# Side-chain changes at an antibody interface with RsbW

The target is the serine-protein kinase RsbW from Gammaproteobacteria: MLRIERIHLLSRADMLKPLRKFMRQLAKKQGCSEENIECLVMAINEACMNVIQHAYNNKNNEEIIVEFYKQKNELIIKVIDFANCVDISQIKSRDLKEIRPGGLGVHIINEVMDSVEYKHGLNEKGNVLEMRKQLNKCVSDS

The starting antibody Fv has heavy (HC) and light (LC) chains, each numbered sequentially: VH: QVQLVQSGAEVKKPGASVKVSCKAFGYTLTFYYMHWVRQAPGQGLEWVGWIDDDDGETNYAQKFQGRVTMTRDTSISTAYMELSRLRSDDTAVYYCARQAVLSVDHVIWGQGTMVTVSS VL: DIQMTQSPSSVSASVGDRVTIACRASESIDFDLNWYQQRPGKAPQLLIYAASRLKSGVPSRFSGSGSGTDFTLTINSLQPEDFATYYCQQDNGDLWTFGGGTKLEIK

The two are predicted to dock like this:
Amino acid sequence: MLRIERIHLLSRADMLKPLRKFMRQLAKKQGCSEENIECLVMAINEACMNVIQHAYNNKNNEEIIVEFYKQKNELIIKVIDFANCVDISQIKSRDLKEIRPGGLGVHIINEVMDSVEYKHGLNEKGNVLEMRKQLNKCVSDS
Amino acid sequence: QVQLVQSGAEVKKPGASVKVSCKAFGYTLTFYYMHWVRQAPGQGLEWVGWIDDDDGETNYAQKFQGRVTMTRDTSISTAYMELSRLRSDDTAVYYCARQAVLSVDHVIWGQGTMVTVSS
Amino acid sequence: DIQMTQSPSSVSASVGDRVTIACRASESIDFDLNWYQQRPGKAPQLLIYAASRLKSGVPSRFSGSGSGTDFTLTINSLQPEDFATYYCQQDNGDLWTFGGGTKLEIK
């Protein structure tokens, strides 16, 4: 598994626009179709917004790390925070039952990514969201 | 790894214009703003403005509105700052500074360009 | 416009001393405060971002604290290489504003 990029951003909502621009550039460089580029952009935006809002409770001075990996024809995105560990079972249960405007982030991520996995960080501190998308779907129409 | 190299020193007369260049070397996918900051001899740092490398949007300090123009040429990775209607109190070292928006602890400064305005 | 007031304008201290530099914003900037070091004839270098976070490679004797309007840079156990001018800088919103600077002289 080859790490192809690593970015560090503050937990500020105004970081999401440059994050979307970066995701678009990276996806284009990997040869993704425009449809799959938009899926990746939506997923990373919602993932980082969830960290800002729920992991950091809208504090604007925390750090988010996003790492990008390639394995065979798969793009792997890890969104890393340093907040207290989140009860994954509680989040999944709530999101499945109550999809509302503004509350669609986890649903959107699951809809557009091929797999989504939540993990705890090093020493039971922080959270890691791992998202995976097949690159073959990105270049299938040639 | 990224380096910013600025154009050489300039001596100008009052009323003239100066255009300082800032060329970026090295590869990155990280989006950034190119800031311009000046420092008169023996004085503090003064922000002039920024240009967005991606779309060319600019934001100038109110003091410089109407006298400064920032541009960039993405094909040669070069940003420019032009200051018109120069006066003696524009004598300063002009720095470009690249803020990597998605790498919060990475700000890279050019070496500075001395602009001297003398009668 | 947000104004940044920095004090003192200069300080003399000995190697090993602790120095504290204050910075005040004219309105709340939350944690959007950076500290820079500038050696004579050189460009400024980032020390601290987001009020209290050390830039990678900055010695741990440097620390920052504060939020809202009142901020502090502390240098513990001064070293000879710490002779420089220090600037606070806000980056809240779309523009930068610098404090007036503090010249630190080592004796």

All structures and binding outcomes here are computed predictions, not measurements.

## HC CDR3 and the LC framework

The first design combines HC Phe31→Glu + HC Leu102→Glu + HC Val104→Leu + LC Asp91→Tyr, and it underperforms in silico. The changes span HC CDR1, HC CDR3 and LC CDR3. Neither this design nor the start is placed reliably on the target, so contacts cannot explain the result. The start remains the parent, meaning the best design so far.

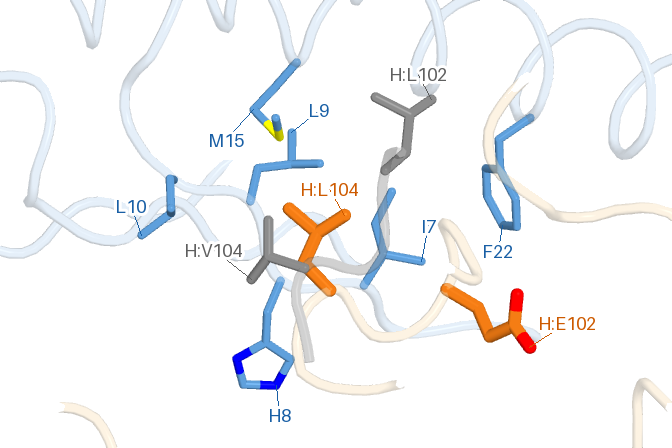
HC Leu102→Glu + HC Val104→Leu near target Ile7, His8, Leu10 and Phe22, with the old binder laid onto the new pose (old side chains gray, new ones orange, target residues blue). In every panel, a dashed line is a polar contact in that particular model; only those that persist from model to model count as bonds in the text.

HC Leu102→Tyr + HC Val104→Phe comes out behind in the prediction and is dropped. Aromatic rings may be too bulky for one or both of these CDR3 positions, but without a dependable pose that is conjecture.

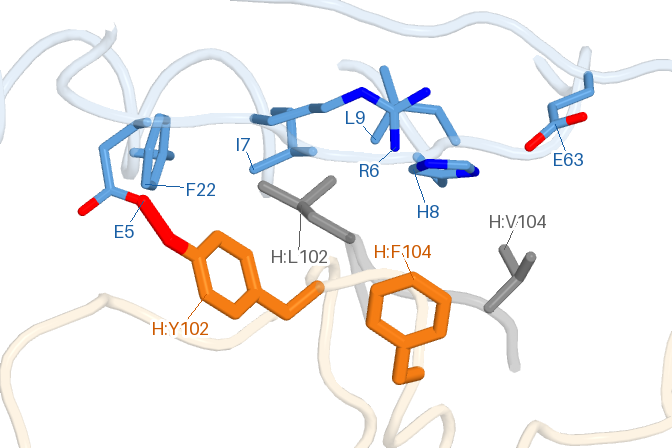
HC Leu102→Tyr + HC Val104→Phe with target Glu5 to Leu9, Phe22 and Glu63.

LC Tyr49→Phe, in the framework, is predicted to be harmless but brings no clear gain, so the parent keeps its tyrosine. Only a hydroxyl is removed. With the binding mode still unsettled, the result says little about what that group could do in a formed interface.

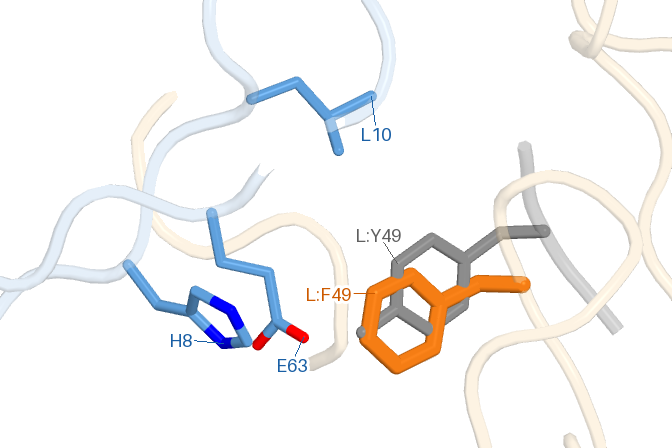
LC Tyr49→Phe with target His8, Leu10 and Glu63.

## HC CDR1 and the target helix

With HC Phe31→Leu, the modelled interaction gets stronger, and this design becomes the parent. The antibody now adopts a well-defined pose, in which HC Leu31 rests against Pro18, Lys21 and Gln25 on one face of a target helix. Leucine probably fits the proline ring and the aliphatic stems of the polar side chains more easily than a larger, rigid phenyl ring does.

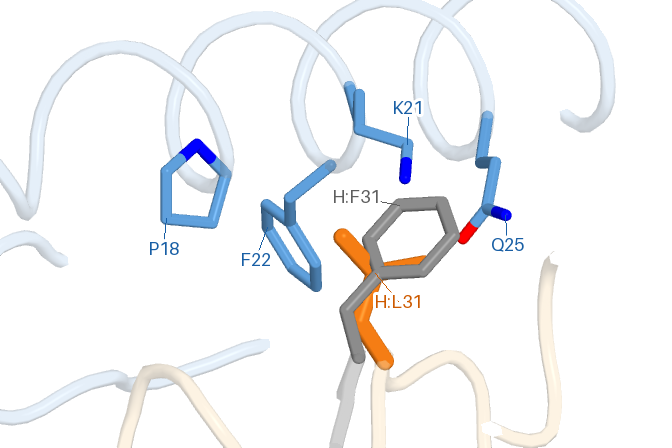
HC Phe31→Leu with target Pro18, Lys21, Phe22 and Gln25.

HC Tyr27→Arg, in the same loop, is inferior by the score and is not kept. The tyrosine only grazes target Lys29, whereas the arginine forms a salt bridge with target Glu5. However, HC Leu29 loses its packing against target Leu26 and Lys29. The new charge pair may draw the loop away from the helix, costing more than it returns.

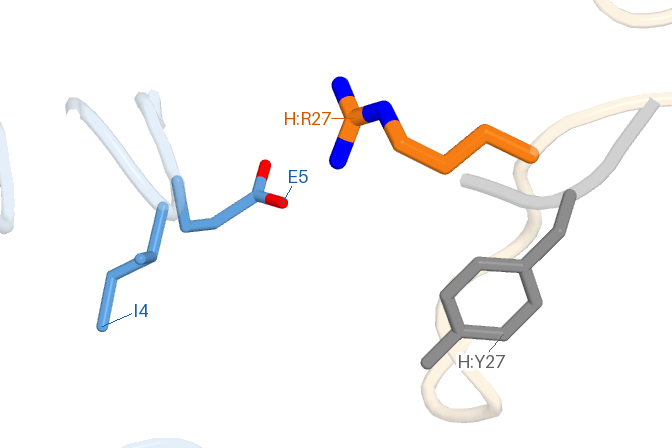
HC Tyr27→Arg with target Ile4 and Glu5, the old binder laid onto the new pose.

## The target strands and adjoining loops

HC Ser103→Asn + LC Arg53→Lys outperforms the parent in silico, and both changes are carried forward. In HC CDR3, the serine merely brushes target Arg6, Ile7 and His8. The longer asparagine lies against Ile7 and hydrogen-bonds to the His8 backbone, while HC Val104 gains packing on His8.

In LC CDR2, the lysine retains the arginine's hydrogen bond to the target Asn61 backbone and its packing against Glu63, but gives up the salt bridges to Glu62 and Glu63. A closer fit along the target strand plausibly outweighs that loss, although neither change is tested alone.

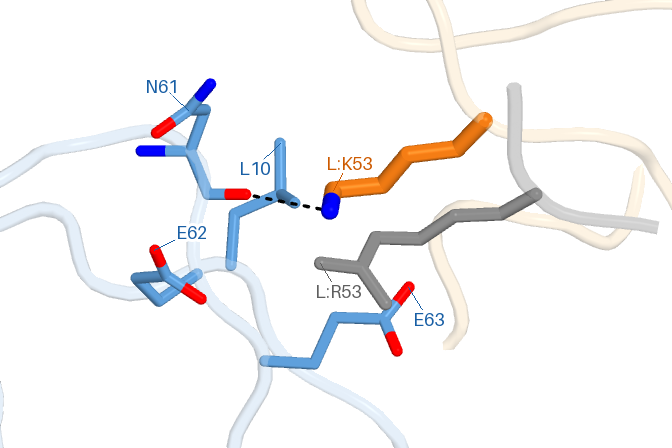
LC Arg53→Lys with target Leu10, Asn61, Glu62 and Glu63.

HC Asp105→Thr + LC Tyr49→Glu falls far behind in the prediction and is discarded. In the parent, HC Asp105 in CDR3 hydrogen-bonds to target His8, and LC Tyr49 to target Glu63. The new design can no longer be positioned with confidence. Threonine may fail to reach the histidine, and glutamate would put a negative charge beside the acidic Glu63; either could contribute.

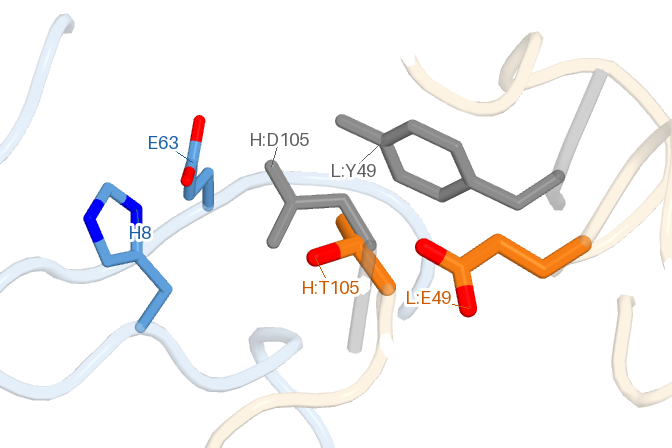
LC Tyr49→Glu + HC Asp105→Thr with target His8 and Glu63.

With HC Leu31→Phe + HC Leu102→Ile + LC Asp30→Glu + LC Ala50→Leu, the modelled interaction gets much weaker, and the parent stands. There, HC Leu102 occupies a hydrophobic patch between strand and helix, formed by target Ile7, Leu9, Pro18, Leu19 and Phe22, and its backbone pairs with that of His8. LC Asp30 in CDR1 hydrogen-bonds to target Asn60, and LC Ala50 in CDR2 sits against target Leu10.

Each replacement preserves charge or hydrophobicity, yet the defined pose disappears, which suggests that shape matters. Reversing the earlier gain at HC position 31 is a likely contributor, but altered branching or added bulk at the other sites may also count.

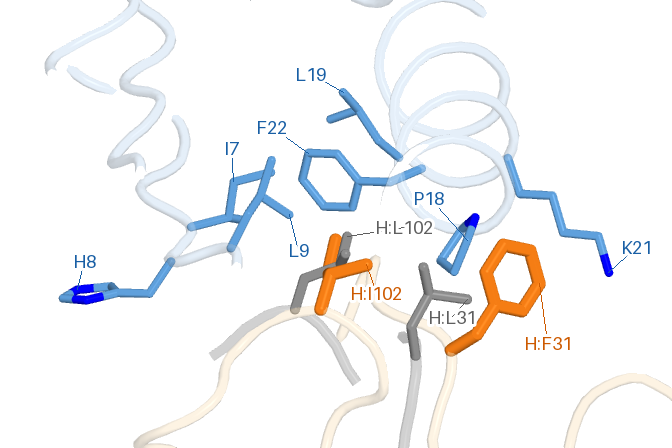
HC Leu102→Ile + HC Leu31→Phe with target Ile7, Leu9, Pro18, Leu19, Lys21 and Phe22.

HC Val104→Pro + LC Ser52→Asn is superior by the score and becomes the parent. Proline preserves the valine's packing against target His8 and Leu10 but not its backbone hydrogen bond to His8, consistent with proline having no amide hydrogen. Backbone pairing with His8 moves to HC Asn103, while HC Leu102 loses both that pairing and its contact with target Leu9.

In LC CDR2, Asn52 lightly touches target Asn61, where the serine had no lasting contact. Asn61 also gains a backbone hydrogen bond with LC Ala50 and packing from LC Lys53. Proline may stiffen HC CDR3 in a suitable shape, but the benefit could equally arise on the LC side.

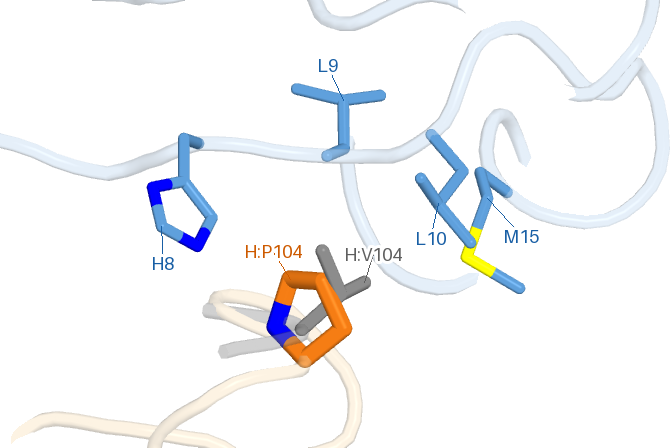
HC Val104→Pro with target His8, Leu9, Leu10 and Met15.

HC Asp105→Thr, now on its own, is predicted to be very harmful and is rejected. Aspartate both hydrogen-bonds to and rests against target His8, whereas threonine makes no persistent contact. HC Pro104 also loses its packing on His8, LC Ala50 on target Leu10, and HC Leu31 on target Pro18.

New contacts do not compensate, including a salt bridge from LC Lys53 to target Glu62 and a hydrogen bond from HC Asp54 to target Gln25. The carboxylate, a good acceptor for a histidine ring NH, appears to hold the wider interface in register. Its loss could also explain much of the earlier result with LC Tyr49→Glu.

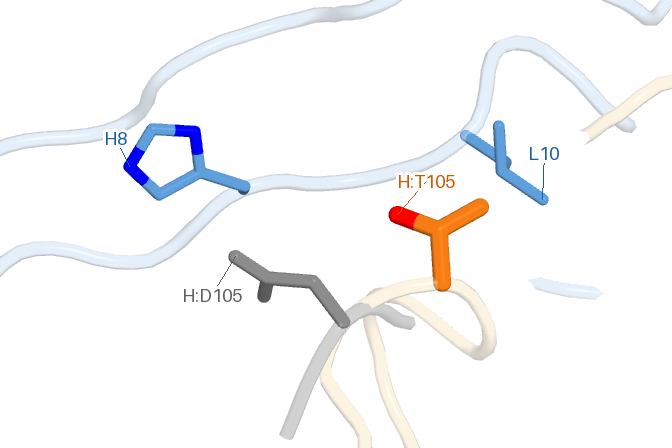
HC Asp105→Thr with target His8 and Leu10.

## Contacts across helix, strand and loops

HC Leu29→Phe + LC Phe31→Tyr, one change in each CDR1, underperforms in silico and is set aside. HC Leu29 lies against target Gln25 and Leu26, but the phenylalanine finds no stable partner, and HC Leu31 loses contact with target Pro18. Either ring at LC position 31 packs against target Asn61. The contacts therefore point to the HC change, perhaps because a flat ring fits this helical surface poorly.

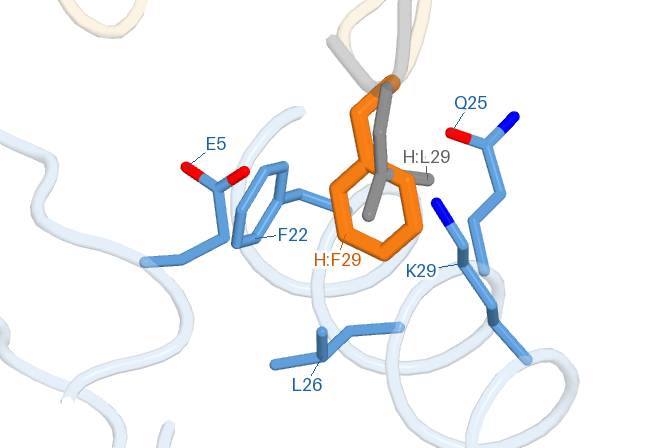
HC Leu29→Phe with target Glu5, Phe22, Gln25, Leu26 and Lys29.

HC Leu31→Gly + HC Asp54→Gly + LC Asp32→Leu + LC Ala50→Pro is far inferior by the score, leaving the parent in place. No reliable pose remains, and every replaced residue had a role. HC Leu31 packs against target Pro18 and Lys21, and HC Asp54 in CDR2 forms a salt bridge with that lysine. LC Asp32 in CDR1 pairs with target Arg12, while LC Ala50 touches target Leu10 and makes a backbone hydrogen bond to Asn61. Removing packing and charge pairs together probably explains the result, though the individual shares are unknown.

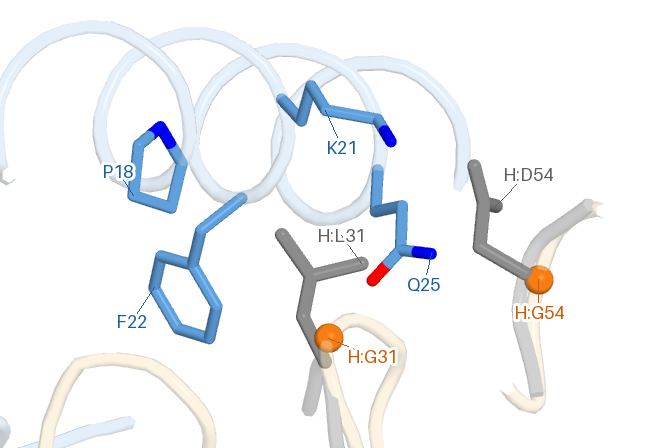
HC Leu31→Gly + HC Asp54→Gly with target Pro18, Lys21, Phe22 and Gln25, the variant laid onto the parent's pose.

HC Asn103→Asp makes the modelled interaction weaker, so asparagine stays. The aspartate packs against target Ile7 and His8 and still hydrogen-bonds to the His8 backbone. However, the backbone-to-backbone pairing there is lost, as is the bond between LC Ala50 and target Asn61. Because the side chains are nearly the same size, the cost of bringing a charge against the strand is a reasonable explanation.

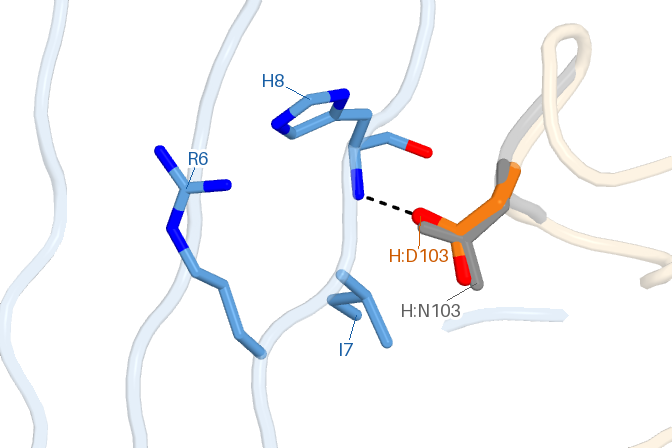
HC Asn103→Asp with target Arg6, Ile7 and His8.

HC Thr28→Ser + HC Thr30→Leu + HC Tyr33→Thr + LC Phe31→Tyr comes out ahead in the prediction, and all these CDR1 changes are kept. HC Thr30 only skims target Phe22 and Gln25, whereas the longer leucine packs against target Glu5, presumably along its aliphatic stem. HC Ser28 gains a faint contact with Glu5, HC position 33 has no consistent contact before or after, and LC Tyr31 maintains the packing on target Asn61.

Elsewhere, HC Asp54 gains a hydrogen bond to target Gln25, HC Leu29 loses its packing on target Leu26, and HC Asn103 loses its hydrogen bonds to the His8 backbone. HC Leu30 is a plausible source of the gain, but these mixed contacts do not single out any change.

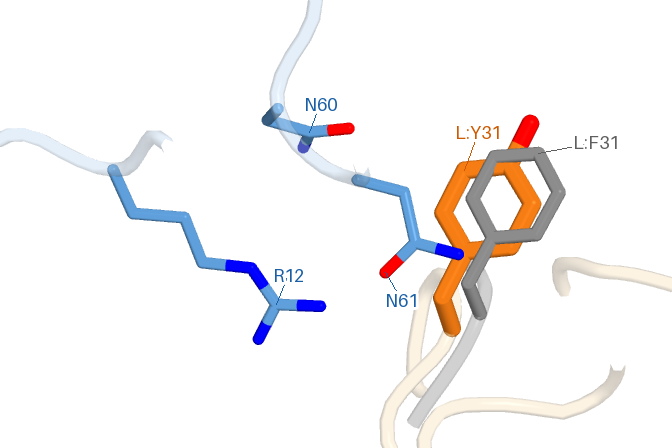
LC Phe31→Tyr with target Arg12, Asn60 and Asn61.

## The interface as a whole

This last design is the best overall, with a confidently modelled interface, and it comes out far ahead of the start in the prediction: VH: QVQLVQSGAEVKKPGASVKVSCKAFGYSLLLYTMHWVRQAPGQGLEWVGWIDDDDGETNYAQKFQGRVTMTRDTSISTAYMELSRLRSDDTAVYYCARQAVLNPDHVIWGQGTMVTVSS VL: DIQMTQSPSSVSASVGDRVTIACRASESIDYDLNWYQQRPGKAPQLLIYAANKLKSGVPSRFSGSGSGTDFTLTINSLQPEDFATYYCQQDNGDLWTFGGGTKLEIK

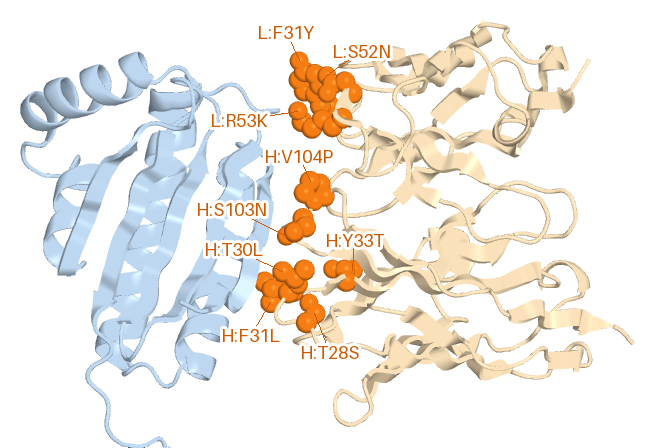
The whole final complex, with the target pale blue, the binder pale orange and side chains that differ from the start as orange spheres.

Along the target helix, the predictions favor aliphatic side chains: HC Leu31 against Lys21 and Phe22, HC Leu29 against Lys29, HC Val101 against Pro18, and HC Leu102 among Pro18, Leu19 and Phe22. Of these, only HC Leu31 is supported by an isolated change. Along the strand, they favor HC Leu30 at Glu5, a neutral amide at HC position 103, compact HC Pro104 over His8 and Leu10, and especially the HC Asp105 carboxylate at His8.

Around this core, the favored design pairs HC Asp54 with target Lys21 and LC Asp32 with target Arg12. Hydrogen bonds link HC Tyr27, LC Asp30 and LC Tyr49 to target Lys29, Asn60 and Glu63, respectively. Small LC Ala50, aromatic LC Tyr31 and long LC Lys53 together cover target Leu10 and Asn61.

The predictions disfavor phenylalanine at HC position 31, aspartate at HC 103 and threonine at HC 105. Less certainly, since the evidence comes from combined changes, they disfavor phenylalanine at HC 29 and replacing HC Leu102 or LC Ala50. They also favor preserving packing over adding a salt bridge at its expense, as HC Tyr27→Arg illustrates.